# Mutating a nanobody against a ferritin-like domain-containing protein

The target is a ferritin-like domain-containing protein from an Actinomycetes bacterium: MDRRSFVKGTLVAVPGAVVLQSAPAWAQSPGYGSDIDILNYALVAEYFLSEFYRRGKVQMSGKGARYIQSIGDDEDGHIAAITQTIQNLGGSPVQAPGLDYGKALTSQSTFLEFALRFENLFARAYLGAAPAIQNKEILQAAAGIYGVEERHAAIVAQLLGREPEGGVYVGAVNEPTDKATVLKAIEPYLKGAKAATSGAAVTL

The starting binder is a 113-residue nanobody (VHH): QVQLVESGGGLVQPGRSLRLSCAASGYTISGPRLAWYRQAPGKQRELVASISGSGSTDYADSVKGRFTISRDNGKNTVYLQMNSLKPEDTAVYYCNVYYQDYWGQGTQVTVSS

Computed backbone of the complex, before any changes:
């Protein structure tokens, strides 16, 4: 994958360095809406992760169980903080959707493989939303959460015996994933909900 | 601005039941993990039960099978149904949003003959 993305200004190509993409492709916020809309999108991702870890922890024992419990607690902390931020902005936090993870919860190895997949997906979701966030303090908080989700991915990858390069991350700069792609990826796990792009009753 | 108001405590005999309520204002409780804690005299505050936004619950071993946590998002209220109460359940009970520093005054539960 070509790693030419970056924020603001003229693209500069440097041999052996991260190639930075111009801001125009990134500066636009198609489909993200307001900061409240972005926070509600993030909130759905956090509900998804929190419930996944809570239901999947029965697959773990020993030190791994403690790690999974701690990661799940972090996701609960993210939910609480995002909820407060939405309310402080005068918005309405969305309710947690019904979730069915299917076969992802049937064994330790399957649980950990899907945990790694979801952590990477949602870390990249935060990165994809970042250019659309208007409030700098919210952007900073989102960046903080992004960093923690990547650390969660690393812990899960370690439990799976994965290599850091190629197993957790690829290259020096992570790539964003847009909202539509993220919502499509989680759609199979949503109980009785319309496609995630529909109105408030089904919007996450 | 955020307020959590616990109620429903009282003096009861062993084996009886109580239902605690925690009404929240200034904070929407529908998504965050909510918890009940208790603190007996001279002891540290301990987690009793928690419930996620999606309804998944966890309980301390000492109360499992006897206590049930639930939530009514329409009333912005969390409940603790406490059955088969024992003297060791005597404590002040507090509700809390997990990882937040919002605490009310609590409600006293006393289980005694």
């Amino acid at each position: 994958m070509d790693r030419r993305s970056f924020v603001k200004g003229t693209l500069v190509a440097v041999p052996g360095a991260v190639v930075l993409q111009s801001a125009p492709a990134w500066a636009q916020s198609p489909g993200y809406g307001s900061d409240i809309d972005i926070l509600n999108y993030a909130l759905v991702a956090e509900y998804f992760l929190s419930e996944f870890y809570r239901r999947g922890k029965v697959q773990m024992s020993g030190k791994g169980a403690r790690y999974i419990q701690s990661i799940g607690d972090d996701e609960d902390g993210h939910i609480a903080a995002i909820t407060q931020t939405i309310q402080n902005l005068g918005g309405s936090p969305v309710q947690a959707p019904g979730l069915d993870y299917g076969k992802a919860l049937t064994s330790q190895s399957t649980f950990l493989e899907f945990a790694l997949r979801f952590e990477n997906l949602f870390a990249r979701a935060y990165l994809g939303a970042a250019p659309a966030i208007q409030n700098k303090e919210i952007l900073q908080a989102a960046a903080g959460i992004y960093g923690v989700e990547e650390r969660h991915a690393a812990i899960v990858a370690q439990l799976l015996g994965r290599e850091p390069e190629g197993g957790v991350y690829v290259g020096a700069v992570n790539e964003p994933t847009d909202k539509a792609t993220v919502l499509k990826a989680i759609e199979p796990y949503l109980k009785g909900a319309k496609a995630a792009t529909s109105g408030a009753a089904v919007t996450l | 601005q955020v307020q959590l108001v616990e109620s429903g405590g009282g003096l009861v005999q062993p084996g009886r039941s109580l239902r605690l309520s925690c009404a929240a204002s200034g904070y929407t409780i529908s998504g965050p993990r909510l918890a009940w804690y208790r603190q007996a005299p001279g002891k540290q505050r301990e987690l009793v039960a928690s419930i996620s936004g999606s309804g998944s619950t966890d309980y301390a071993d000492s109360v499992k099978g006897r206590f049930t946590i639930s939530r009514d998002n329409g009333k912005n209220t969390v409940y603790l149904q406490m059955n088969s109460l024992k003297p060791e359940d005597t404590a002040v009970y507090y509700c809390n949003v997990y990882y937040q520093d919002y605490w009310g005054q609590g409600t006293q539960v006393t289980v005694s003959s």

Numbering runs sequentially along each chain, without an antibody numbering scheme. The target site is mostly helical. Its charged side includes Glu51, Arg54, Asp73 and Asp76. The rest is uncharged, taking in Tyr47, Ile79, Ala80, Thr83, Gln84, Gln87 and a loop from Pro93 to Ala96.

Every structure and outcome here is computed by a structural model, so the effects are plausible predictions that no measurement has confirmed. Each step mutates the current lead, the best design so far.

## Step 1: Y27K

Once Y27K is introduced, the predicted interaction with the target weakens sharply. In the binder's CDR1, Tyr27 hydrogen-bonds to the backbone of target Ala80 and lies against Thr83 and Gln84. The lysine variant cannot be placed reliably. A flexible, charged chain is probably a poor substitute for a broad ring on this uncharged surface, and the starting design remains the lead.

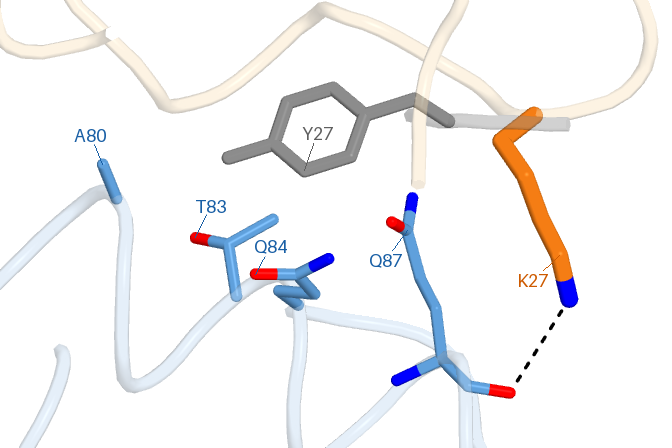
Y27K near target Ala80, Thr83, Gln84 and Gln87, with the old side chain gray, the new one orange and target residues blue. Only one of the repeated predictions is pictured each time, with dashes for its possible hydrogen bonds; the description keeps to bonds found in a majority of the models.

## Step 2: G31L

Computationally, the binder carrying G31L binds far less favorably than the current lead. Gly31 in CDR1 only grazes target Tyr47 and Ile79. Leucine could in principle suit these hydrophobic neighbors, but the model finds no convincing pose. The position may lack room or need glycine's backbone freedom, and Gly31 stays.

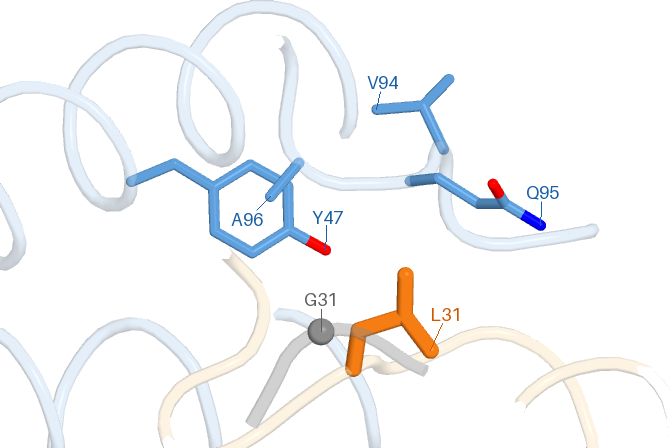
G31L overlaid on the earlier pose, with target Tyr47, Val94, Gln95 and Ala96.

## Step 3: R33N, S54G and Y99E

Think of R33N, S54G and Y99E together as a large downgrade to predicted binding. In the lead, binder Arg33 forms a salt bridge with target Asp76, binder Ser54 hydrogen-bonds to target Glu51, and binder Tyr99 rests on target Asp73 and Gly77.

The variant has no dependable pose and is dropped. Removing a positive charge and adding a negative one beside two aspartates is a plausible cause, though no mutation is tested alone.

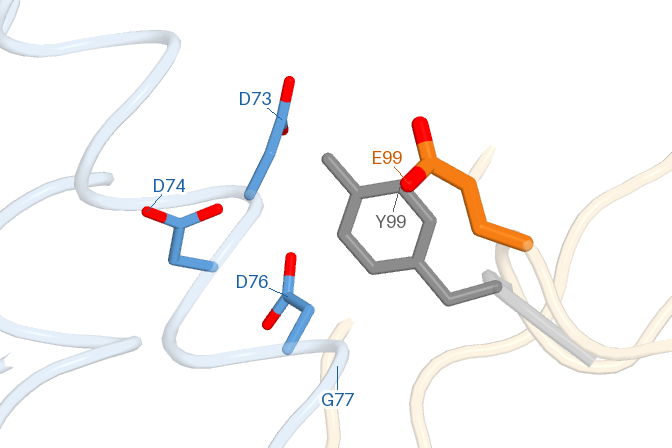
Y99E overlaid on the earlier pose, with target Asp73, Asp74, Asp76 and Gly77.

## Step 4: Q100A

When Q100A is introduced into the current lead, predicted binding improves. Gln100 in CDR3 sits against target Ala80, which the shorter alanine hardly reaches. Binder Tyr98 also loses its packing against target Asp73.

These losses do not explain the gain, although alanine may avoid the cost of confining a flexible polar side chain. Q100A is carried forward.

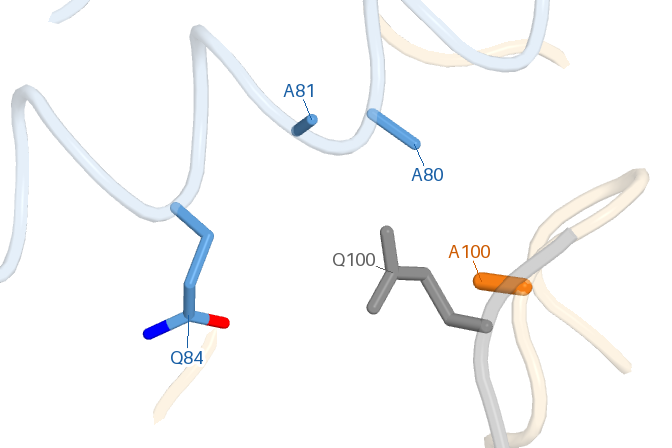
Q100A beside target Ala80, Ala81 and Gln84.

## Step 5: S54A, Y98I and Y99H

Once S54A, Y98I and Y99H are introduced, the modelled interaction strengthens. In CDR2, Ala54 trades serine's hydrogen bond to target Glu51 for simple packing. In CDR3, Tyr98 leans on target Asp76, whereas Ile98 just brushes Ala80.

Binder Tyr99 packs against and hydrogen-bonds to target Asp73. His99 bonds to that residue's backbone and settles against target Asp76 and Gly77. The smaller ring may fit this acidic stretch more closely, but the gain belongs to the group, and all three mutations join the lead.

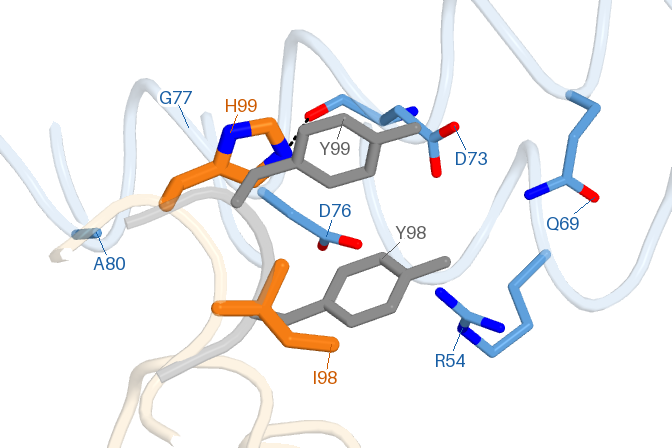
Y99H and Y98I with target Asp73, Asp76, Gly77 and Ala80.

## Step 6: G31R, S56V and Y102N

Computationally, the binder carrying G31R, S56V and Y102N binds much less favorably than the current lead. Valine cannot make the hydrogen bond from binder Ser56 to target Glu51. Asparagine may be too short to keep the one from binder Tyr102 to target Gln84, and arginine adds bulk at binder position 31. With no trustworthy pose, these possible costs cannot be separated, and the set is discarded.

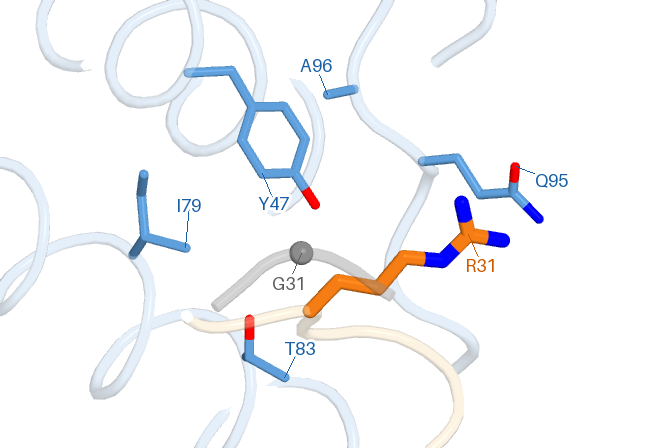
G31R overlaid on the earlier pose, with target Tyr47, Ile79 and Thr83.

## Step 7: S30R, A54S and H99Y

Think of S30R, A54S and H99Y as a major downgrade to expected binding. Binder Arg30 lies against target Gln95, which Ser30 scarcely reaches. The restored Ser54 and Tyr99 hydrogen-bond to target Glu51 and Asp73, respectively.

Elsewhere, binder Tyr27 loses its packing against target Thr83, and binder Thr28 loses a hydrogen bond to target Gln87. CDR1 may have shifted, but the contacts do not account for so large a drop. The lead is unchanged.

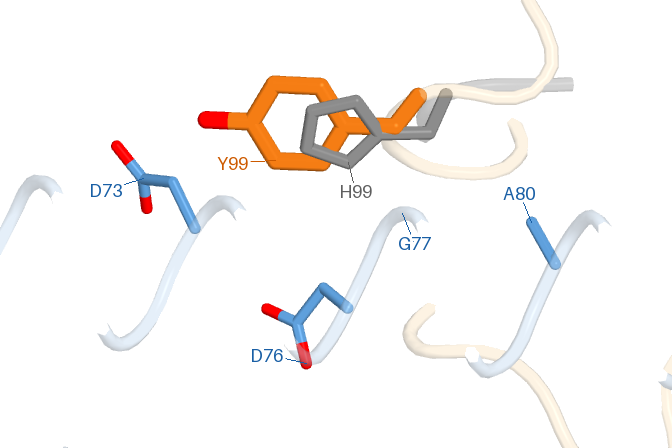
H99Y beside target Asp73, Asp76, Gly77 and Ala80.

## Step 8: G53P

When G53P is introduced into the current lead, predicted binding is greatly weakened. Gly53 in CDR2 makes only glancing contact with target Ala96. Proline gains packing against target Tyr47, while binder Pro32 loses its contact with target Thr83. Added bulk or a stiffer backbone may disturb the neighboring CDR1, and Gly53 is retained.

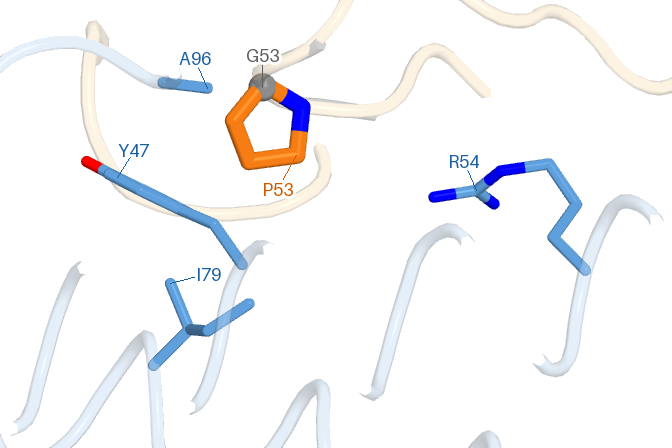
G53P with target Tyr47, Arg54, Ile79 and Ala96.

## Step 9: D58W

Once D58W is introduced, the computed interaction weakens severely. In the current lead, Asp58 of CDR2 forms salt bridges with target Arg54 and Lys57. Tryptophan is bulky and neutral, and the model cannot settle on a pose for this variant. The basic patch probably favors a negative partner, and Asp58 stays.

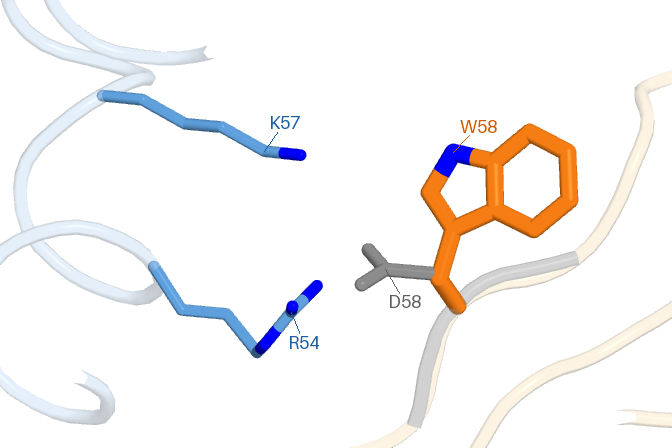
D58W overlaid on the earlier pose, with target Arg54 and Lys57.

## Step 10: S30I

Computationally, the binder carrying S30I binds more favorably than the current lead. Ser30 in CDR1 only skims target Gln95, while isoleucine packs against both Pro93 and Gln95. Its branched hydrocarbon likely suits the proline ring and the nonpolar stem of the glutamine.

The gain comes even though binder Tyr27 loses its hydrogen bond to the target Ala80 backbone and its packing against Thr83. S30I is carried forward.

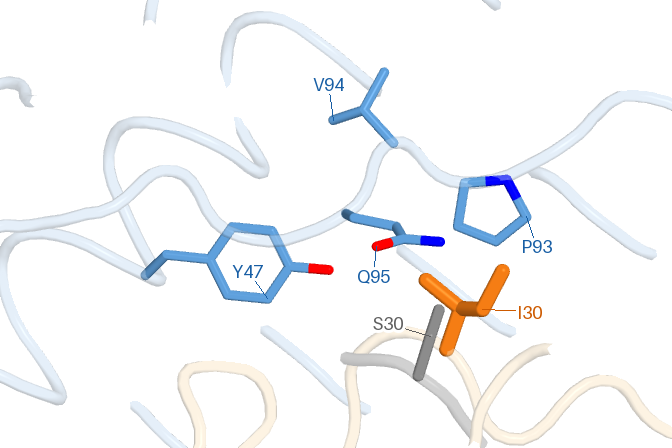
S30I beside target Tyr47, Pro93, Val94 and Gln95.

## Step 11: G53M

Think of G53M as a steep downgrade to predicted binding. Binder Gly53 now lightly touches target Tyr47 and Ala96, and the methionine variant yields no reliable complex. Flexible methionine and rigid proline both fare badly, suggesting that this position has little room or needs a backbone shape that glycine allows. The lead keeps Gly53.

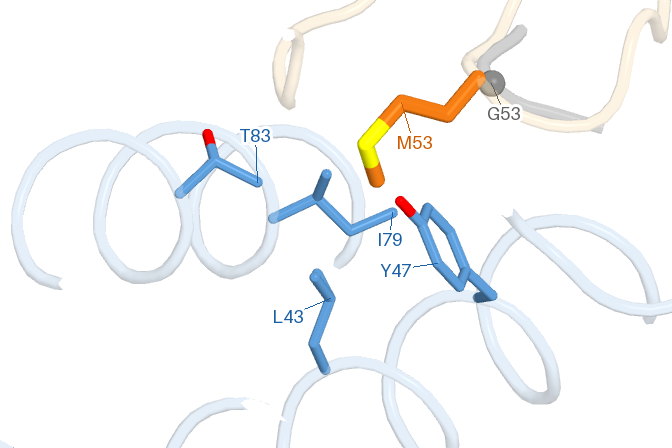
G53M overlaid on the earlier pose, with target Leu43, Tyr47, Ile79 and Thr83.

## Step 12: S52K

When S52K is introduced into the current lead, modelled binding is much weaker. Ser52 in CDR2 hydrogen-bonds to target Glu51. Lysine offers a complementary charge, yet no credible pose emerges. It may be too long for the space, or be repelled by nearby target Arg54. Ser52 stays.

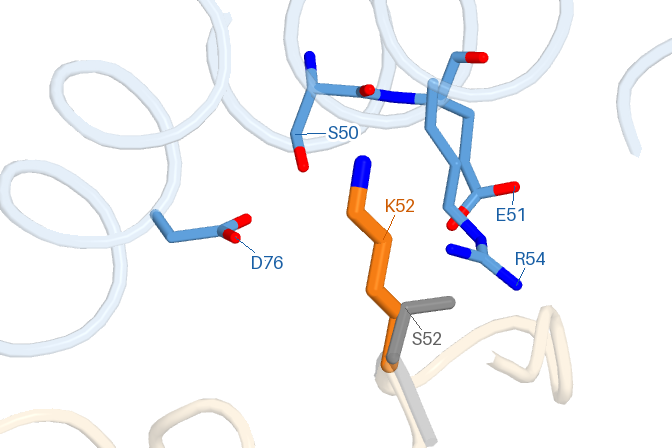
S52K overlaid on the earlier pose, with target Ser50, Glu51, Arg54 and Asp76.

## Step 13: Y27Q, S56K and H99K

Once Y27Q, S56K and H99K are introduced, the predicted interaction weakens drastically. The binder gives up the Tyr27 ring on target Gln84, the Ser56 hydroxyl bonded to target Glu51, and the His99 ring against target Asp76 and Gly77.

Binder Lys56 could also be repelled by target Arg54, but the pose is too uncertain to tell. None of the three is kept.

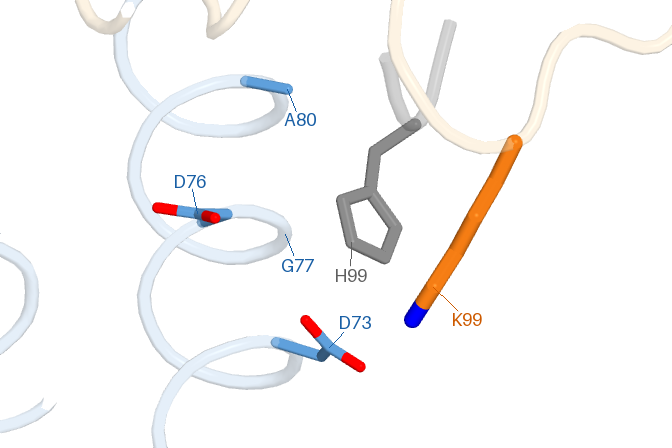
H99K overlaid on the earlier pose, with target Asp73, Asp76, Gly77 and Ala80.

## Step 14: I30N, G31Y and I98F

Computationally, the binder carrying I30N, G31Y and I98F binds far worse than the current lead. Polar asparagine replaces the isoleucine resting on target Pro93 and Gln95. Large rings replace binder Gly31, near target Tyr47, Ile79 and Thr83, and binder Ile98, near target Ala80.

The variant has no clear placement and is set aside. Crowding at position 31 would agree with G31L, though the other mutations may contribute.

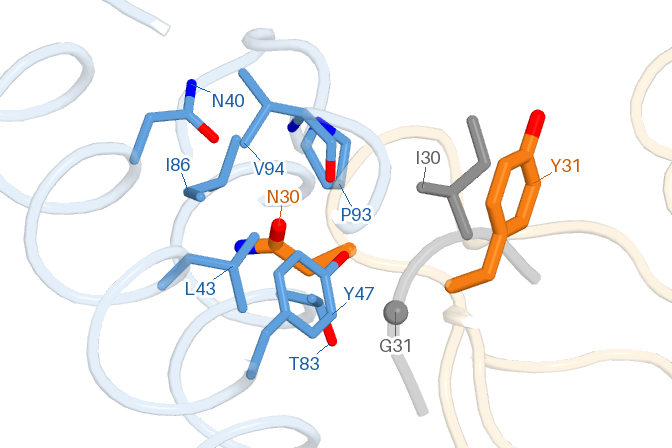
I30N and G31Y overlaid on the earlier pose, with target Tyr47, Thr83, Pro93 and Val94.

## Step 15: G26L, G31L and H99Y

Think of G26L, G31L and H99Y as a large downgrade to computed binding. Leucines replace binder Gly26, at the fringe of target Gln87, and binder Gly31. Tyrosine replaces the histidine bonded to the target Asp73 backbone.

The model gives no firm pose, and the lead stands. G31L was damaging alone and may be enough to explain this, so little can be concluded about position 26.

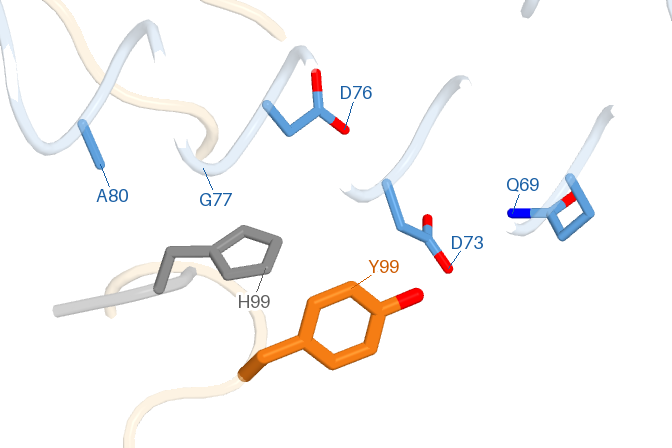
H99Y overlaid on the earlier pose, with target Asp73, Asp76 and Gly77.

## Step 16: Y27L

When Y27L is introduced into the current lead, predicted binding is weakened. Binder Tyr27 still lies against target Gln84, whereas leucine loses that contact and only grazes Gln87. Together with Y27K, this suggests that the ring's reach and flat face matter, and that hydrophobicity alone is not enough. Tyr27 is retained.

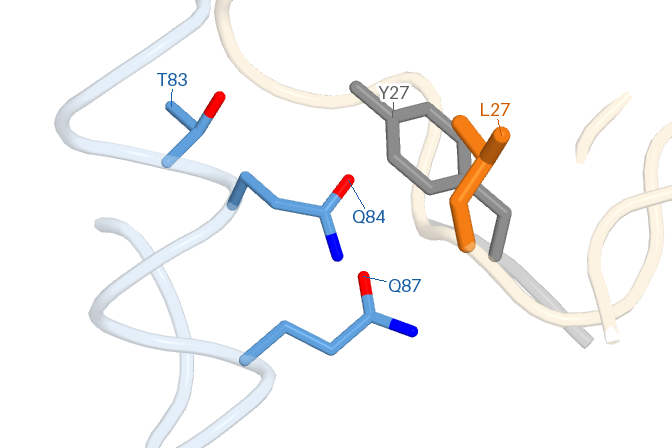
Y27L beside target Thr83, Gln84 and Gln87.

## Step 17: T57W

Once T57W is introduced, the predicted interaction persists essentially unaltered. Thr57 in CDR2 has marginal contact with target Arg54, while tryptophan reaches target Gly199, outside the main site. This peripheral contact apparently adds little, and the mutation is not adopted.

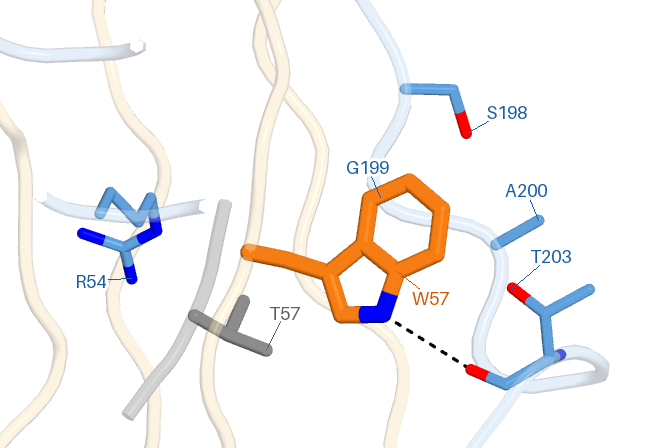
T57W with target Arg54, Ser198, Gly199 and Ala200.

## The final design

The best design overall comes from step 10. It carries S30I, S54A, Y98I, Y99H and Q100A, has a confidently modelled interface, and is predicted to bind far better than the starting nanobody.

Its sequence is: QVQLVESGGGLVQPGRSLRLSCAASGYTIIGPRLAWYRQAPGKQRELVASISGAGSTDYADSVKGRFTISRDNGKNTVYLQMNSLKPEDTAVYYCNVIHADYWGQGTQVTVSS

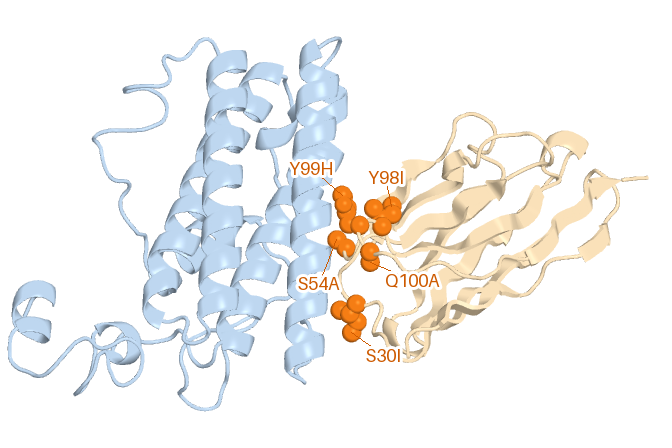
The final complex, with the target pale blue, the binder pale orange and side chains that differ from the start as orange spheres.

## What this target wants from a binder

In CDR1, the predictions favor packing against the target's uncharged surface: an aromatic Tyr27 on target Gln84 and a branched, hydrophobic Ile30 on target Pro93 and Gln95. Binder Thr28 and Pro32 also contact this surface, although neither was varied.

On the charged side, they favor small hydroxyl side chains at binder positions 52 and 56 for target Glu51, and an acid at 58 for target Arg54. The best design also pairs binder Arg33 with target Asp76, and binder His99 with the target Asp73 backbone. Alanine is preferred to glutamine at binder position 100. Support for the binder's Arg33, Ala54, Ser56, Ile98, His99 and Tyr102 comes only from grouped mutations.

The predictions argue against replacing binder Gly31 or Gly53, putting lysine at 27 or 52, or trading the acid at 58 for a bulky neutral ring. A position with few contacts does not necessarily have room to grow: added bulk is favored as isoleucine at 30, neutral as tryptophan at 57, and strongly disfavored in every variant tried at 31 and 53.